The surface this binder covers is mostly loop, with small hydrophobic patches set among charged side chains, several of them arginines. It belongs to 2-amino-4-hydroxy-6-hydroxymethyldihydropteridine pyrophosphokinase, a folate-pathway enzyme, here from Acidobacteriota.

Target sequence: MRLSRVAIALGSNLGDRRAHLEYARARLPEHLSHLTASSVHETKAVGDEPQPDFLNSAVVGVTALGPRELLGFLLQVEQERGRSRPDKTTPQAMAGAAPHSYAPRTLDLDLILFGSYIVEEPGLHVPHARFRERLFVLDPLSEIASDWLDPITGMTVAELRARLHAHGKARGQIRSAF

The starting minibinder, 70 residues long: QKLSPEEQARYDELKKRRAAVQKEFREVEKLIPPDEIQNDDNPNNKRVDELKAELVALYKQISALEEKMQ

The predicted pose of the binder on its target:
């Protein structure tokens, strides 16, 4: 049996945000062992419209599932909390997906790292395609996995976080709301 | 377990290439403004995609050799 360590980002900006994160954390042990969670961070939503702030955290653990199987489980948990996804996470949806969505975000669960795996398939991207540009992922993740390597860049989570902070200072604050 | 001398030389060469591709990826990624990240017309996005495809191929080859070493 092959075990892999994994990193998952959690987010919520609608409804009882803490309850949504707690629900996910209660479900994760079904397929993850040796769980460690970051503190909960509050981040401002990006955009011209007023939106509630996000609560973000990260969890690391160990799984016997493959990347596709774990992603399927995470999507199931999101759906149980009423996450509306406008067709941006399945292969058939990617052809017609809107580039931006303001749909409710009761619960986001993103697969960030899966061991040293690099998988680039329709609907499955690990490492996550956008995590290197997201402080709301890197900040909580650095609390619990600062020395983990991103196999795409060869940089640690700590190095990625430091790089993005330096870039944010030069360019102003960078946030990914959508 | 041990790799043959030929396999070890290939493994070392693959790791050197991975490091070079990773370095170029970091350099090109810095050139993409946040508001251009999904702009297919930006040539730096095209280069990032090419480098990522090469990293996928390298990952597969390196992983196969690393499994033999166990």

Nothing here is measured: the complexes are predicted, and effects on binding are judged from those predictions. Each design is made from the best so far, the incumbent, and compared with it.

What happens with Q22L in the binder's first helix, P34R in the connecting loop and K52V in the second helix? The design is far less likely to bind, by the model, and finds no convincing placement. Q22 hydrogen-bonds to the backbone of target P151, which a leucine side chain cannot do. P34 lies against target R171, where arginine would bring like charge, and K52 reaches target E120 and I152. Any of these swaps could be responsible.

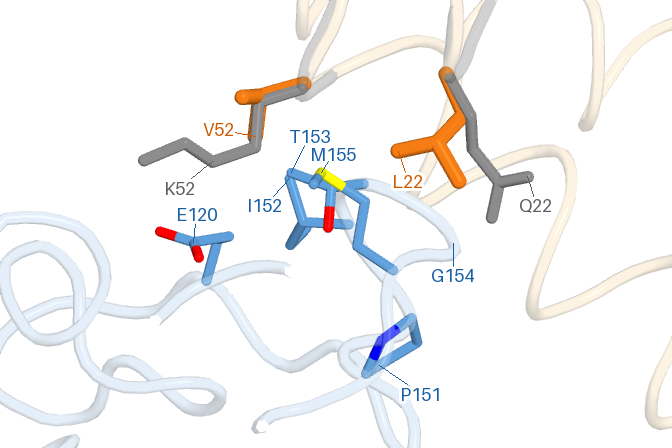
Q22L and K52V laid onto the earlier pose near target E120, P151 and I152, with old side chains gray, new ones orange and target residues blue. These views use one predicted model apiece and draw its polar contacts as dashes; the description keeps to bonds found in a majority of the models.

How about F25L in the first helix, P33Q in the loop and Y59W in the second helix? The predicted effect is strongly negative, and the pose becomes uncertain. P33 has no steady contact, but F25 rests on target R132, I152 and T153, and Y59 on Y117 and I118. Both aromatic contacts are altered at once, so neither can be singled out.

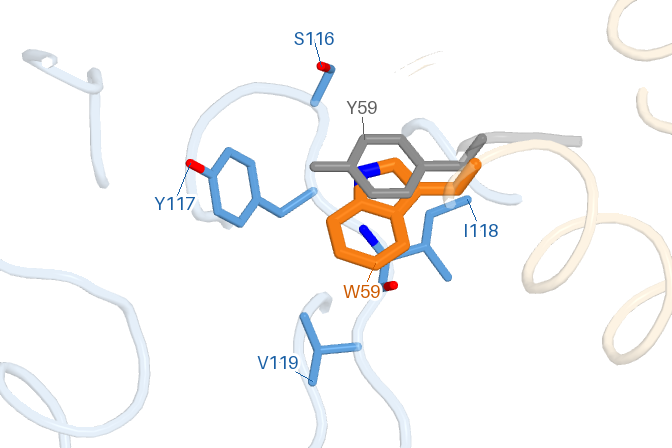
Y59W beside target S116, Y117 and I118.

What does Q38D do in the loop? It is predicted to improve binding. Glutamine only grazes target R130, whereas aspartate forms a salt bridge with it, the likely source of the gain. Elsewhere, binder Y59 picks up target S116, and binder E29 stops packing against R132. This design becomes the incumbent.

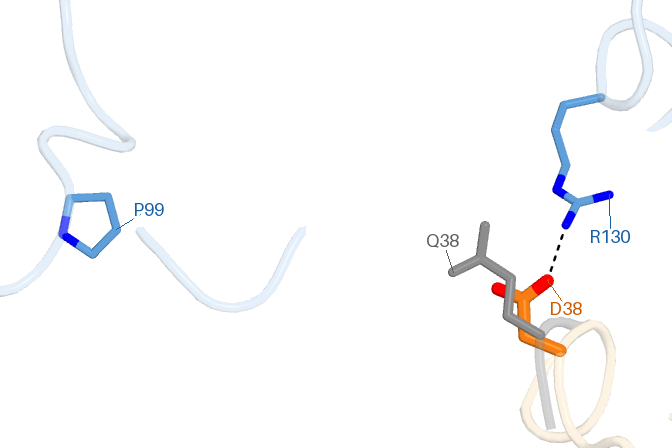
Q38D with target P99 and R130.

Does L55I, in the second helix, matter? It is predicted to impair binding severely, leaving no reliable pose. L55 packs against target I152. Isoleucine is the same size but branches closer to the backbone, so this contact probably depends on shape as well as hydrophobicity.

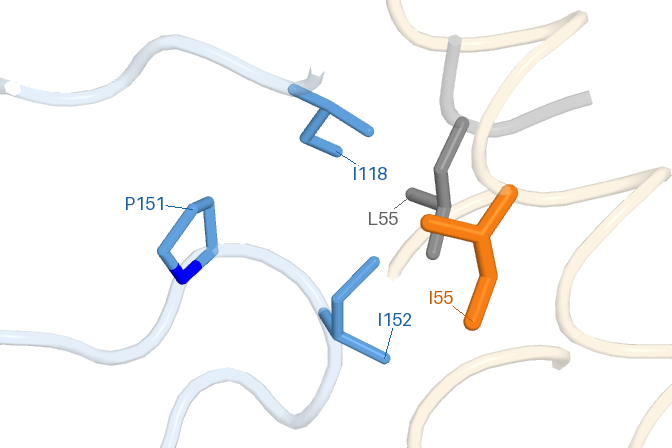
L55I near target I118, P151 and I152.

Suppose the second helix takes K52Y, Y59H and E67D together? By the model, binding becomes far less likely, with no settled complex. The swaps remove the positive charge beside target E120, shrink the ring on S116, Y117 and I118, and shorten the acid paired with R2. Their effects cannot be separated here.

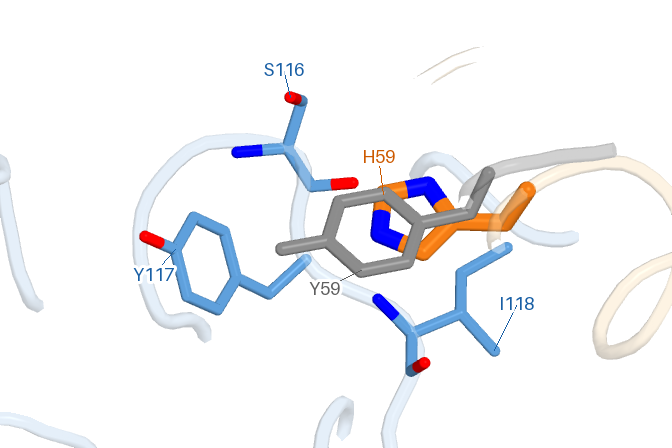
Y59H next to target S116, Y117 and I118.

And K52Y alone? The predicted effect is strongly negative, and the binder has no dependable placement. Lysine lays a flexible, positively tipped chain against target E120, which a rigid, neutral ring presumably cannot match. This swap would suffice to explain the previous result.

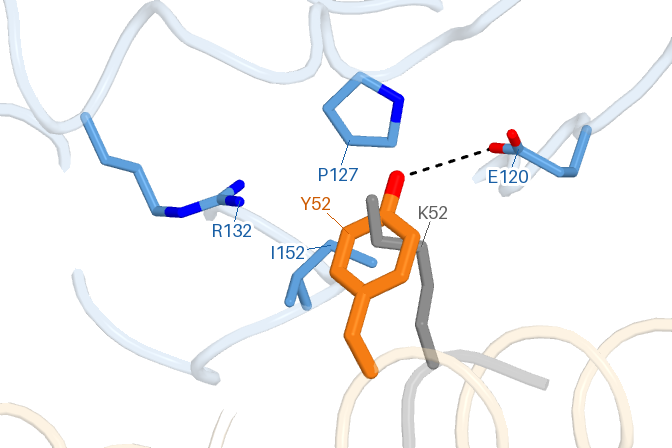
K52Y among target E120, P127, R132 and I152.

What of Y59H alone? It is predicted to impair binding, though a pose survives. Histidine keeps target S116 but loses Y117 and I118, so the smaller, more polar ring seems to cover this hydrophobic patch less well.

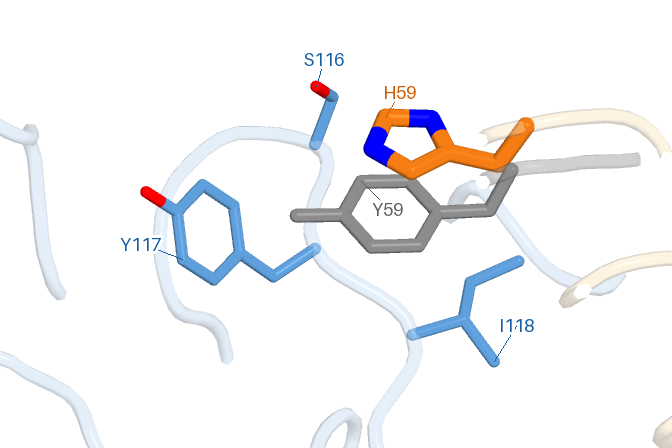
Y59H with target S116, Y117 and I118.

What if K52Y comes with V28A in the first helix and P34D in the loop? This design is much less likely to bind, by the model, and its position is unresolved. Neither V28 nor P34 steadily touches the target in the incumbent. Since K52Y does comparable damage alone, we learn little about its companions.

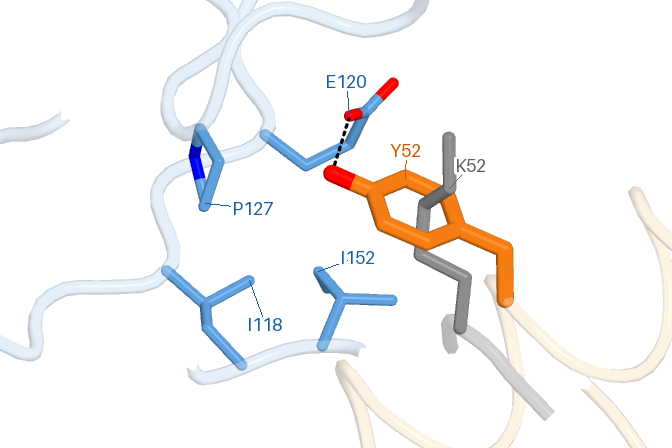
K52Y near target I118, E120 and I152.

How do F25W and R26Y in the first helix fare with V56F in the second? They are predicted to impair binding greatly, and no credible pose emerges. R26 hydrogen-bonds to the backbone of target T153 and lies along M155, while V56 fits against I118 and E120. Larger rings at positions 25 and 56 may crowd the interface, or the loss of arginine may be enough.

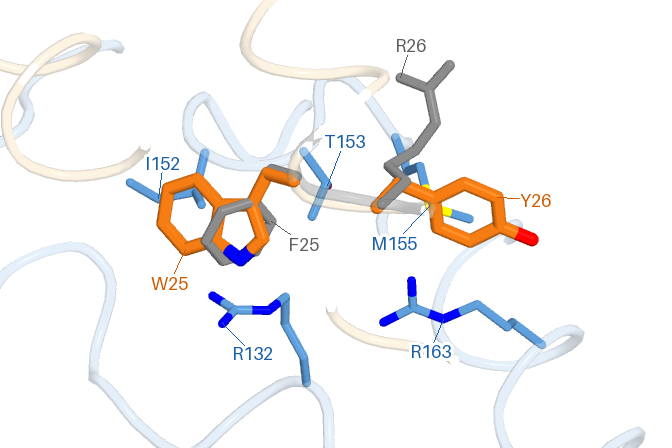
F25W and R26Y laid onto the earlier pose near target R132, I152, T153 and M155.

What does a single added hydroxyl do, in F25Y? The predicted effect is negative. Tyrosine keeps target I152 and T153 but trades packing against R132 for a hydrogen bond to it. That bond may not repay the lost packing and the cost of taking a hydroxyl out of water.

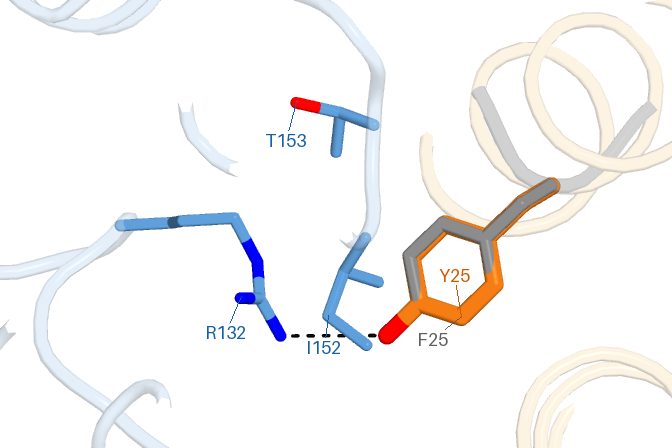
F25Y with target R132, I152 and T153.

How does K52L compare with the incumbent? The model makes it far less likely to bind and cannot place it with confidence. Leucine, like tyrosine, offers target E120 a hydrophobic surface without a charge. Both results suggest that lysine's charge and flexible reach matter.

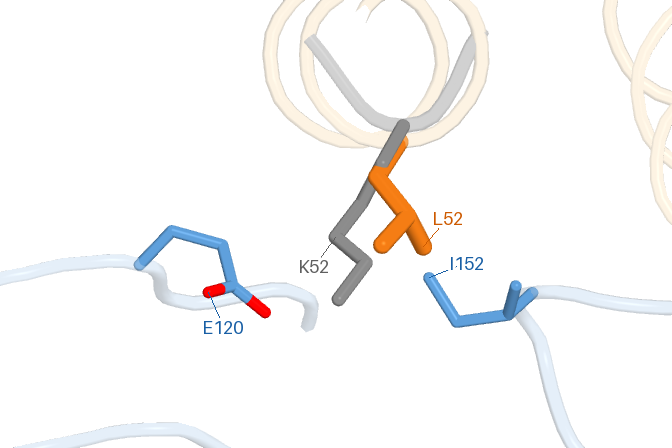
K52L laid onto the earlier pose beside target E120 and I152.

What follows from K30S in the first helix, I32W in the loop and Y59M in the second helix? The predicted effect is about neutral, and the incumbent stays. Positions 30 and 32 make no steady contact before or after, and M59 keeps only target S116. Binder V56 loses E120, but new packing appears between binder P34 and target H167, D38 and R130, and L55 and I118. These gains may offset the losses, so methionine is not shown to equal tyrosine.

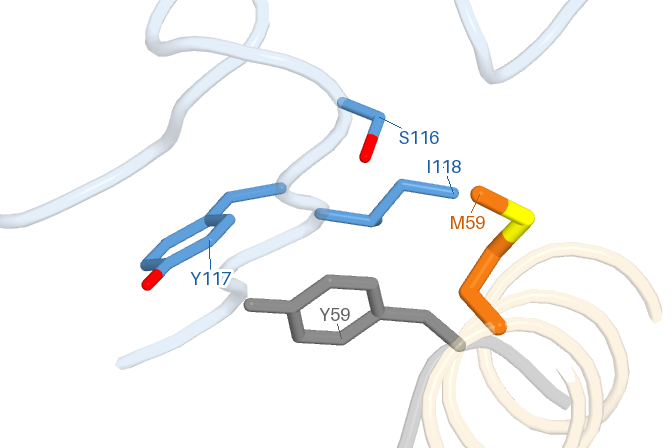
Y59M near target S116, Y117 and I118.

And Y59W on its own? Binding is less likely, by the model. Tryptophan retains target Y117 and I118 and hydrogen-bonds to the backbone of S116, so the contacts do not explain the decline.

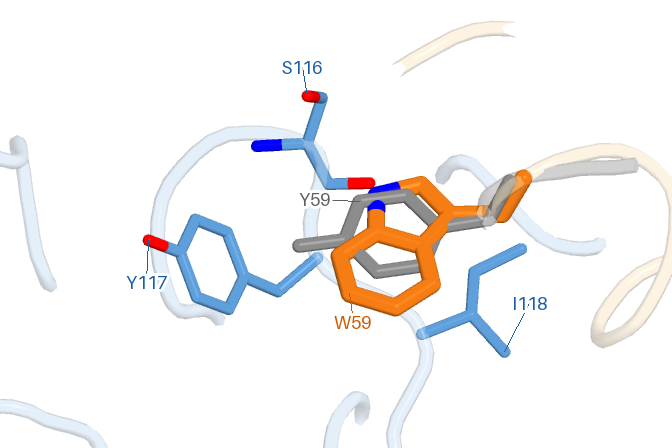
Y59W with target S116, Y117 and I118.

What does P34Y bring to the loop? It is predicted to impair binding. Where proline has no steady contact, tyrosine hydrogen-bonds to the backbone of target E133 and packs on L164, but binder Y59 loses S116. Perhaps accommodating the ring shifts the binder unfavorably.

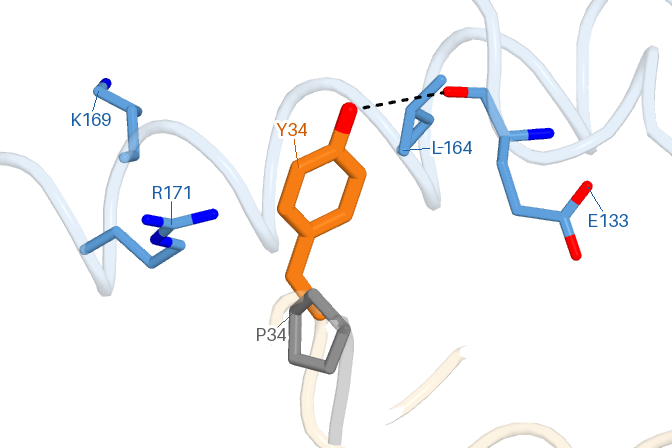
P34Y among target E133, L164 and R171.

And P34D at the same spot? The predicted effect is positive. Aspartate forms a salt bridge with target R171, so a small acid appears to suit this basic edge better than proline or tyrosine. Its earlier appearance was probably masked by K52Y. The new incumbent carries Q38D and P34D.

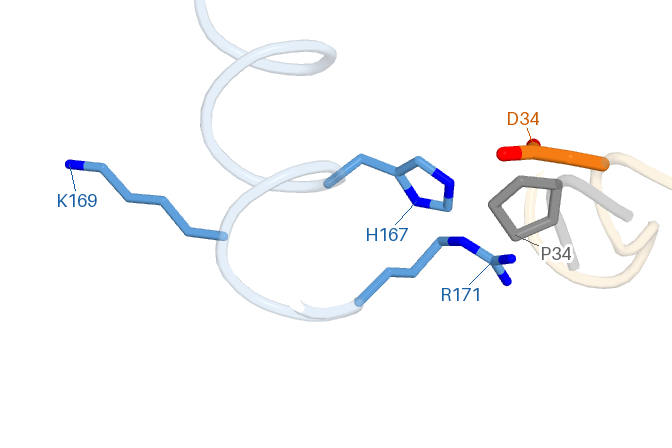
P34D with target H167, K169 and R171.

What about R18M and K30D in the first helix, with E67D in the second? The design is far more likely to bind, by the model, and takes over as incumbent. None of the old side chains has a steady contact at this stage. Now D30 packs against and hydrogen-bonds to target H167, and makes a backbone hydrogen bond with R171. D67 forms a salt bridge with R2, as E67 once did, while M18 just brushes I118 and binder V56 loses it. Removing positive charges and adding an acid plausibly suits this arginine-rich surface, but no single swap can take the credit.

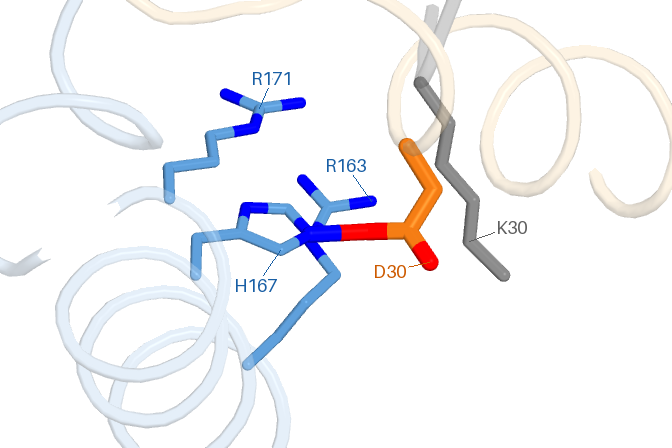
K30D with target R163, H167 and R171.

What does R26Q do in the first helix? It is predicted to impair binding sharply, and the pose is no longer trustworthy. Arginine spans target T153 and M155 while hydrogen-bonding to the T153 backbone. Glutamine can also donate hydrogen bonds, but is shorter and uncharged, and probably cannot do both jobs.

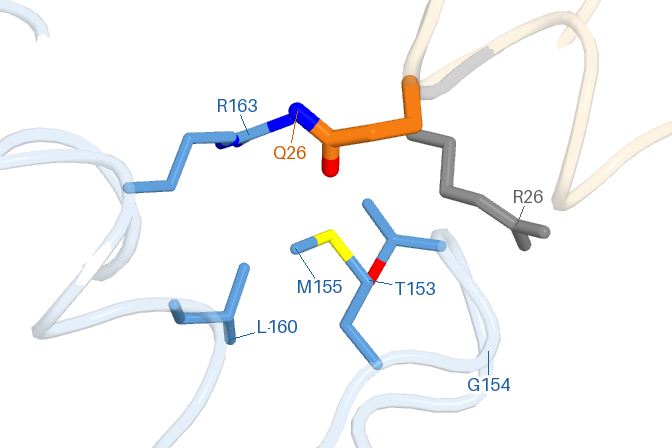
R26Q laid onto the earlier pose near target T153, G154 and M155.

The best design overall carries R18M, K30D, P34D, Q38D and E67D. By the model, it is far more likely to bind than the starting design, and its interface is confidently placed.

Final sequence: QKLSPEEQARYDELKKRMAAVQKEFREVEDLIPDDEIDNDDNPNNKRVDELKAELVALYKQISALEDKMQ

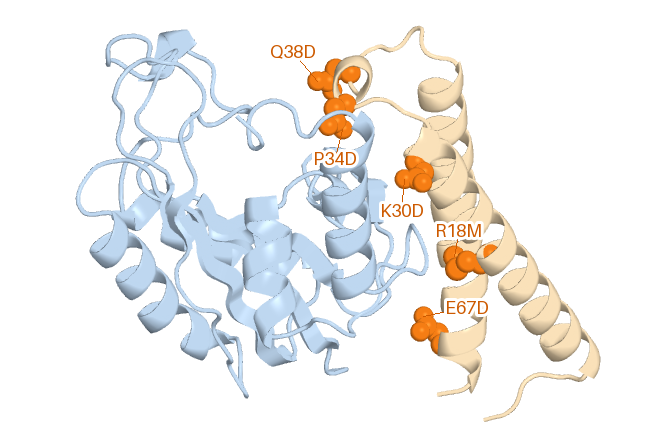
The final complex, with the target pale blue, the binder pale orange and side chains that differ from the start as orange spheres.

What, then, does this target want? The predictions favor keeping the binder's grip on the target loop from P151 to M155: phenylalanine at 25 and leucine at 55 against I152, a long arginine at 26, and the hydrogen bond from Q22, which is never tested alone. Alongside, they favor lysine at 52, salt-bridged to target E120, a compact valine at 56, also untested alone, and tyrosine at 59 over Y117 and I118.

Around that core they favor acids facing the target's basic residues. Binder D38 with R130 and D34 with R171 each help as single swaps. D30 at H167 and D67 at R2 are supported only as a group with M18, and the original E29 pairs with R132 and R163, though it sits near the like charge of E133.

The predictions disfavor tyrosine or leucine at 52, isoleucine at 55, glutamine at 26, tyrosine at 25 or 34, and histidine or tryptophan at 59. A new hydrogen bond is not enough by itself, since Y25, Y34 and W59 each make one and still lower predicted binding.